# Reworking a nanobody against a RidA family protein

Target, a RidA family protein: MRAFNPAGVPGPFGSYSHGIEVESPKRLVFGSGQTGVDTDGRIGEDIEEQSRLMWRNIQGVLAGAGMEISDIVQLTMLLVDRADLSTARAVREEFLDGHRPASTLMFVAGLAHADWRIEVDFVAARTSDQG

Starting nanobody, numbered sequentially along its chain: QVQLQESGGGLVQPGGSLRLSCAASGSISNILMQGWYRQTPGNQRELVATIMSDGKPNYADSLKGRFTISRENAENTVYLQMNSLKPEDTAIYYCKYIIEPSFDDVPGYWGQGTQVTVSS

All structures and binding changes here were computed from predicted interfaces, not measured.

## The face opposite target A90 to D97

In round 1, carrying L32->Y and S102->I, the binder was predicted to bind more weakly than the starting design, which remained the incumbent. Binder L32, in CDR1, had rested against A90 on a target helix, while S102 in CDR3 had only grazed target P12. The variant could not be placed reliably. Tyrosine may have been too bulky, but the replacements were not tested separately.

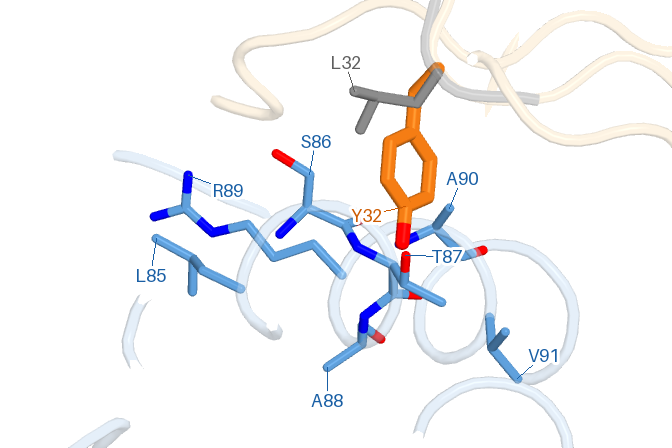
L32->Y near target T87, R89 and A90, overlaid on the earlier pose, with the old side chain gray, the new one orange and target residues blue. Throughout, dashed lines are the polar contacts of just the one model drawn; a bond that most other predictions lack is treated as absent in the text.

When round 2 made K96->D and I98->T in CDR3, predicted binding went down. Binder K96 had formed a salt bridge with target D97, and I98 had lain against target E93 and E94. The new contacts were uncertain, but aspartate probably faced a like charge, and threonine offered less nonpolar surface.

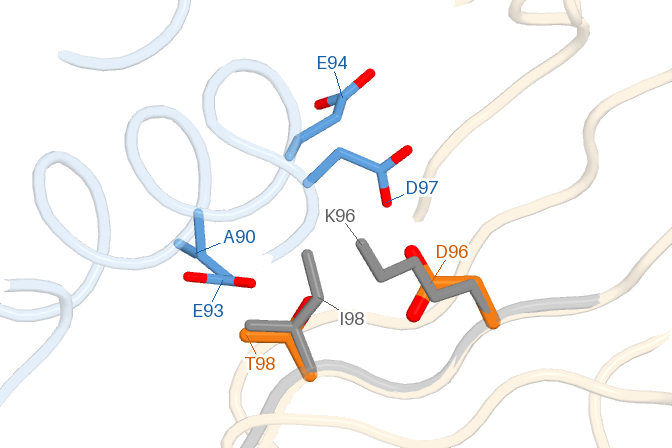
K96->D and I98->T on the earlier pose, with target A90, E93, E94 and D97.

The M33->I replacement in round 3 seemed to hurt modelled binding. In CDR1, binder M33 had reached target A90 and E94. No dependable pose emerged with isoleucine. Since both residues are hydrophobic, shape may have mattered: isoleucine is shorter and branches near the backbone.

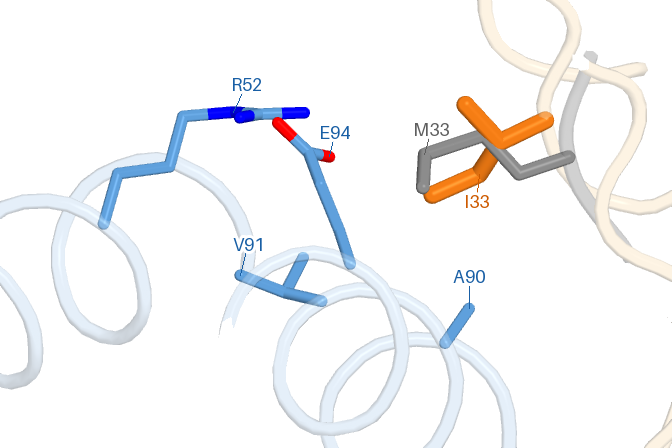
M33->I beside target R52, A90, V91 and E94.

For round 4's variant, with M33->A, N58->D and S102->G, predicted affinity fell, and the starting design stayed. Alanine removed most of the side chain that had met target A90 and E94. Binder N58 in CDR2 had only brushed target E48 and R52, as S102 had target P12. Lost methionine packing was a plausible cause, though it was not isolated and the pose was unresolved.

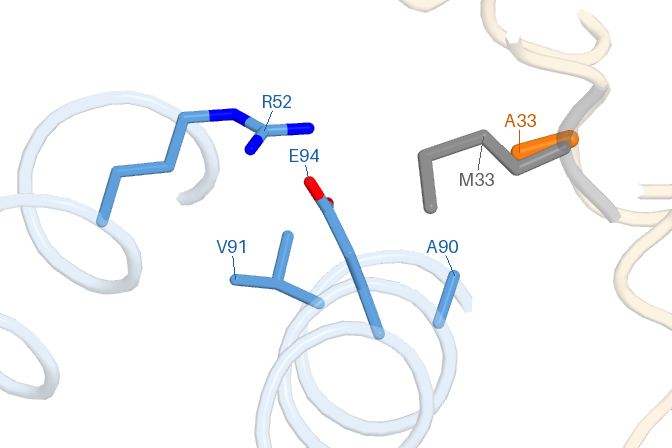
M33->A on the earlier pose, with target R52, A90, V91 and E94.

## CDR3 and its neighbouring loops

Carrying D104->G in round 5, the binder formed a stronger predicted interaction and became the incumbent. Binder D104 had held no consistent contact, whereas glycine lightly touched target P12, F13, G14 and R89. Meanwhile binder P101 lost its contact with target G14, and P107 with target E93. These contacts did not explain the gain, although glycine's flexibility may have helped CDR3 settle.

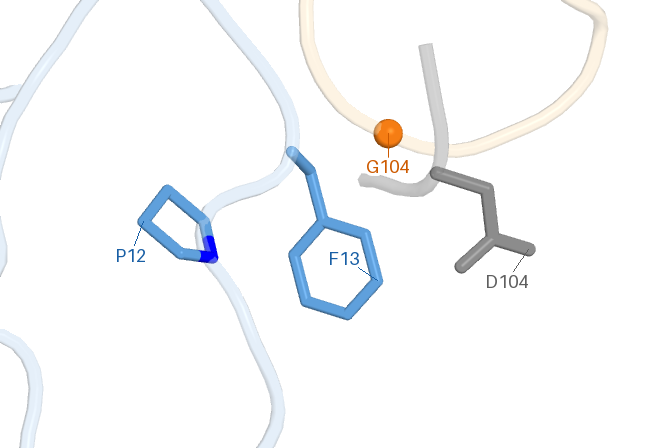
D104->G near target P12 and F13, with the old binder overlaid on the new pose.

With L32->D, N58->G and F103->H made in round 6, computed binding went down sharply. In the incumbent, these binder positions had leaned on target A90, R52 and F13, respectively. The variant's placement was uncertain. Putting charge against alanine, deleting a side chain and making an aromatic ring more polar could each have contributed.

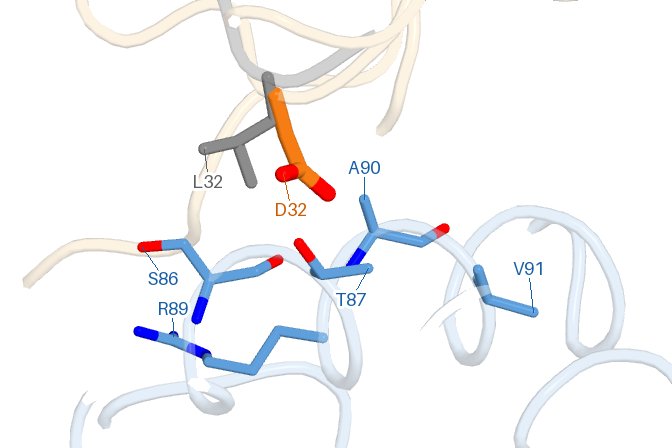
L32->D on the earlier pose, near target T87, R89 and A90.

Round 7's K96->N and D105->Y replacements seemed to hurt predicted binding badly. Binder K96 had paired with target D97, and binder D105 with target R100. No trustworthy pose was found, but neutral side chains could not preserve those salt bridges, which likely accounted for the drop.

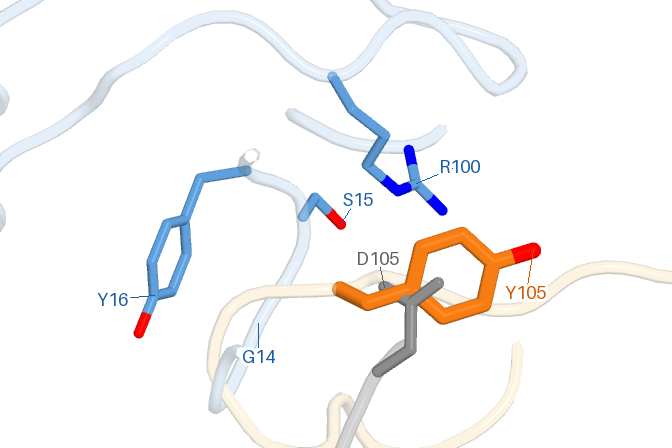
D105->Y on the earlier pose, with target G14, S15, Y16 and R100.

For the T50->H, N58->Y and D105->S variant of round 8, expected affinity fell far below the incumbent's. In CDR2, binder T50 had hydrogen-bonded to target R52, and N58 had rested against the same arginine. The new contacts could not be established. Histidine may have crowded that spot, and serine lacked the charge that had paired with target R100.

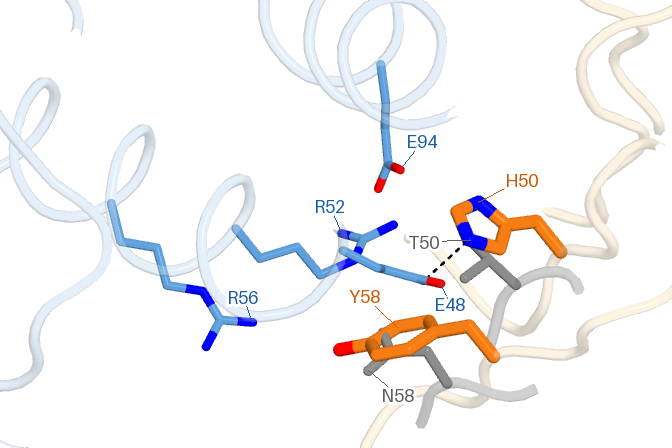
T50->H and N58->Y with target E48, R52, R56 and E94.

## Nonpolar contacts around target T87 and A90

Carrying L32->F, F103->L and V106->A in round 9, the binder formed a much weaker modelled interaction. Binder L32 had met target A90, F103 had met target F13, and V106 had made a backbone hydrogen bond to target R100. The variant had no reliable pose. All the replacements were nonpolar, suggesting that size and shape counted as well as hydrophobicity.

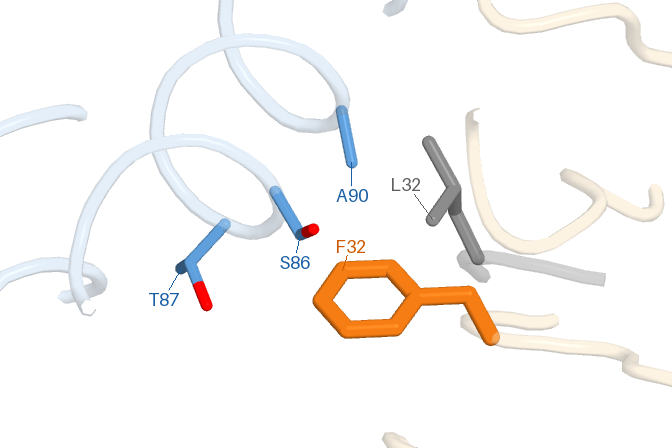
L32->F beside target S86, T87 and A90.

When round 10 introduced I98->V and G104->Y, predicted binding went down steeply. Binder I98 had covered target A90, E93 and E94, while G104 had skimmed target P12 to G14 and R89. With the pose undetermined, either thinner packing from valine or a bulky ring in place of flexible glycine could have been responsible.

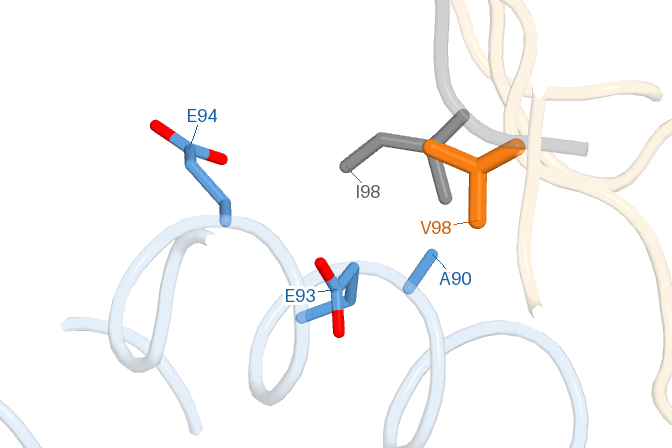
I98->V against target A90, E93 and E94.

The M52->I and D105->Y replacements of round 11 appeared to hurt computed binding greatly, leaving the round 5 design as incumbent. Binder M52 in CDR2 had lain against target E48 and T87. The new arrangement was unclear. As in rounds 7 and 8, removing the binder's partner for target R100 accompanied a large loss, though never as a lone replacement.

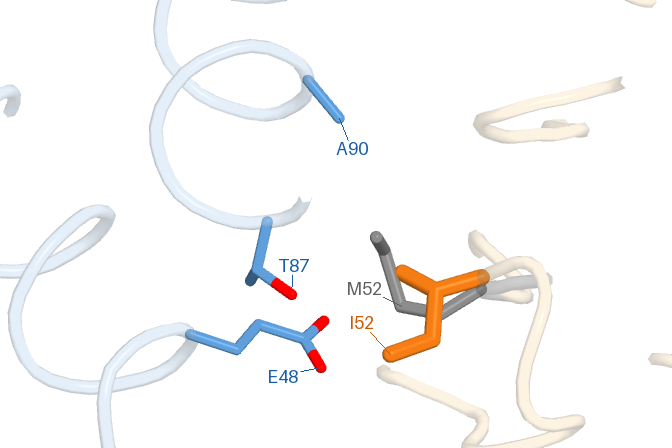
M52->I on the earlier pose, with target E48, T87 and A90.

## CDR2 near target E48, and CDR3 near target R89

For round 12's N58->Y and P107->V variant, predicted affinity rose substantially, making it the incumbent. Binder Y58 spanned target E48 and R52, where asparagine had met only R52, and a broad ring plausibly suited their aliphatic stems. Binder V107 grazed target E93 and R100, where proline had lacked a lasting contact.

Nearby, the backbones of binder G104 and V106 gained hydrogen bonds to target S15, and V106 settled against target R89, while binder F103 left target F13. Removing proline may have let CDR3 rearrange, but neither replacement could be credited alone. N58->Y had also been in round 8's weaker variant, so its company evidently mattered.

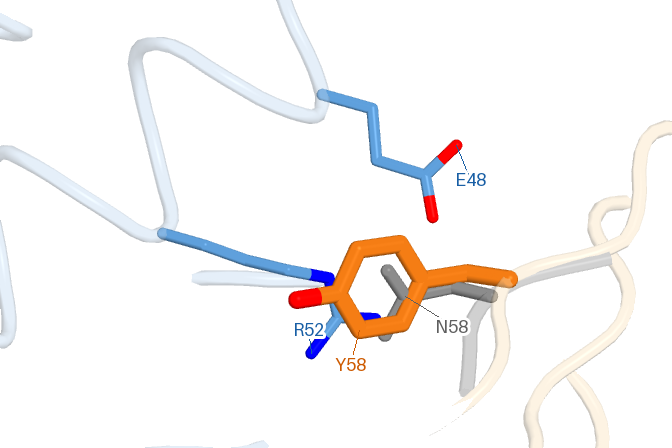
N58->Y beside target E48 and R52.

Carrying M52->L, D54->S and P101->E in round 13, the binder formed a stronger computed interaction and took over as incumbent. Binder L52 kept methionine's contacts with target E48 and T87, and binder positions 54 and 101 had no persistent contact before or after.

The benefit may therefore have been indirect. Binder K56 gained a salt bridge to target E48, perhaps helped by removing the nearby negative charge of D54. Binder F103 returned to target F13 and made a backbone hydrogen bond with target G14, while binder G104 lost its bond to target S15.

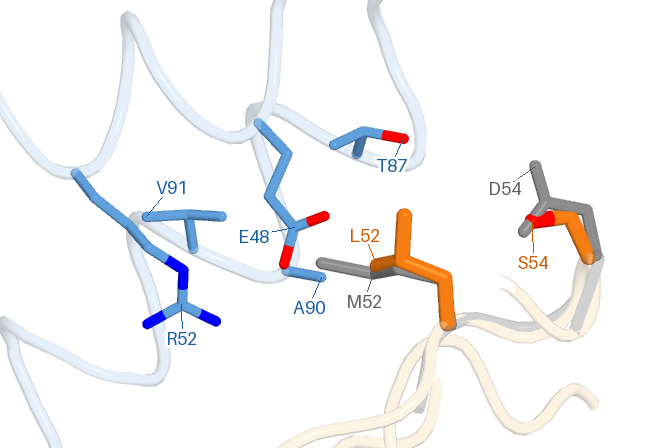
M52->L and D54->S with target E48, R52, T87, A90 and V91.

With K56->Q, K96->E and E100->D made in round 14, predicted binding went down markedly. Binder K56's salt bridges to target D46 and E48 gave way to a hydrogen bond with D46, and binder E96 put negative charge beside target D97, the lysine's former partner. Binder D100 preserved the bridge to target R89, so the lost lysines were the likelier cause. New contacts from binder T50 and Y58 to target E48 did not compensate.

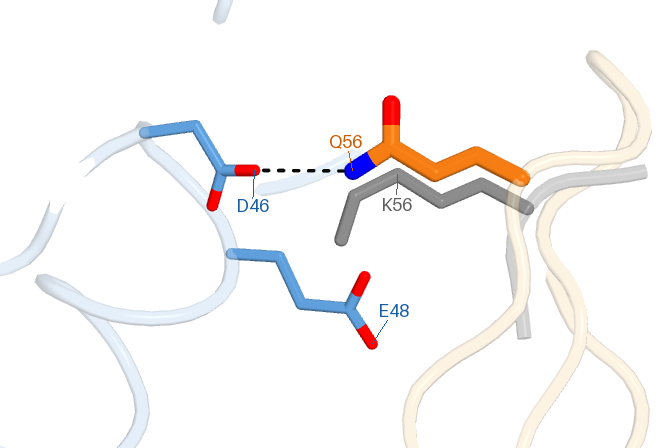
K56->Q opposite target D46 and E48.

Round 15's M33->L, F103->K and V106->Y replacements seemed to hurt modelled binding and were not kept. Binder L33 retained target A90 but lost V91. Binder K103 only brushed target F13 and lacked the backbone bond to G14. Binder Y106 kept valine's contacts and added target S86 and A90, yet binder L32 lost A90, and binder E100 and G104 lost their bonds to target R89. The larger ring may have displaced its neighbours.

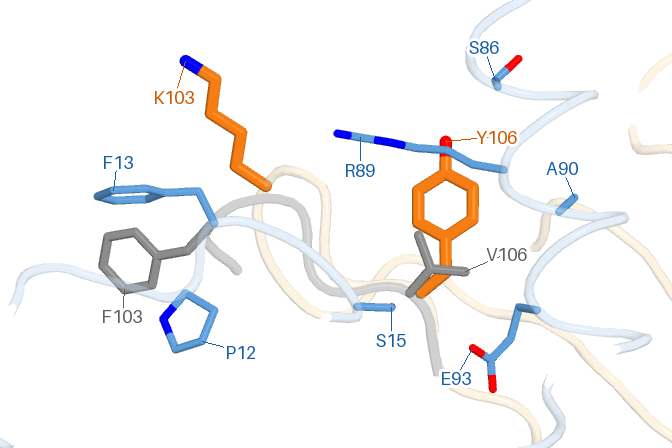
V106->Y and F103->K among target F13, S15, S86, R89, A90 and E93.

## The whole interface

The best design came from round 13. It carried M52->L, D54->S, N58->Y, P101->E, D104->G and P107->V, and was predicted to bind far better than the start, with a confidently modelled interface.

Final sequence: QVQLQESGGGLVQPGGSLRLSCAASGSISNILMQGWYRQTPGNQRELVATILSSGKPYYADSLKGRFTISRENAENTVYLQMNSLKPEDTAIYYCKYIIEESFGDVVGYWGQGTQVTVSS

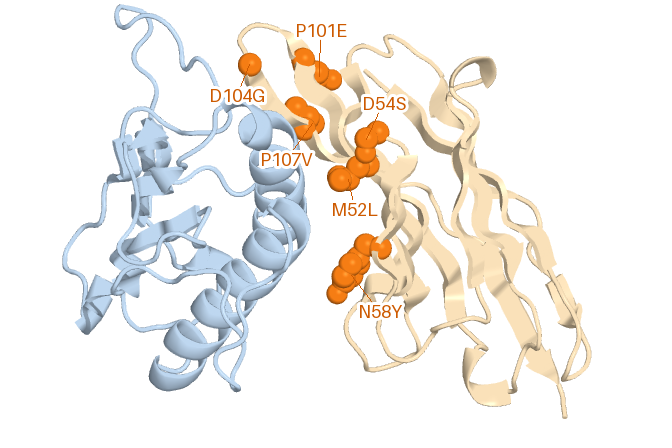
The final complex, with the target pale blue, the binder pale orange and side chains differing from the start as orange spheres.

The predictions favored well-fitted nonpolar side chains against the target helix spanning T87 to E94: binder L32, M33, L52, I98 and V106. Around them they favored complementary charges, with binder K56 facing target D46 and E48, K96 facing target D97, E100 facing target R89 and D105 facing target R100. Aromatic binder residues completed the surface, with Y58 at target R52 and R56, F103 at target F13, and the unvaried framework residues Y37 and W110 at target E94 and D97. Glycine was preferred at binder position 104, in a CDR3 that used its backbone for hydrogen bonds.

They disfavored isoleucine at binder position 33, along with variants that neutralized or reversed the paired charges, reshaped L32 or I98, or replaced F103. Only M33->I and D104->G were tested alone, so the other preferences rested on grouped replacements and modelled contacts.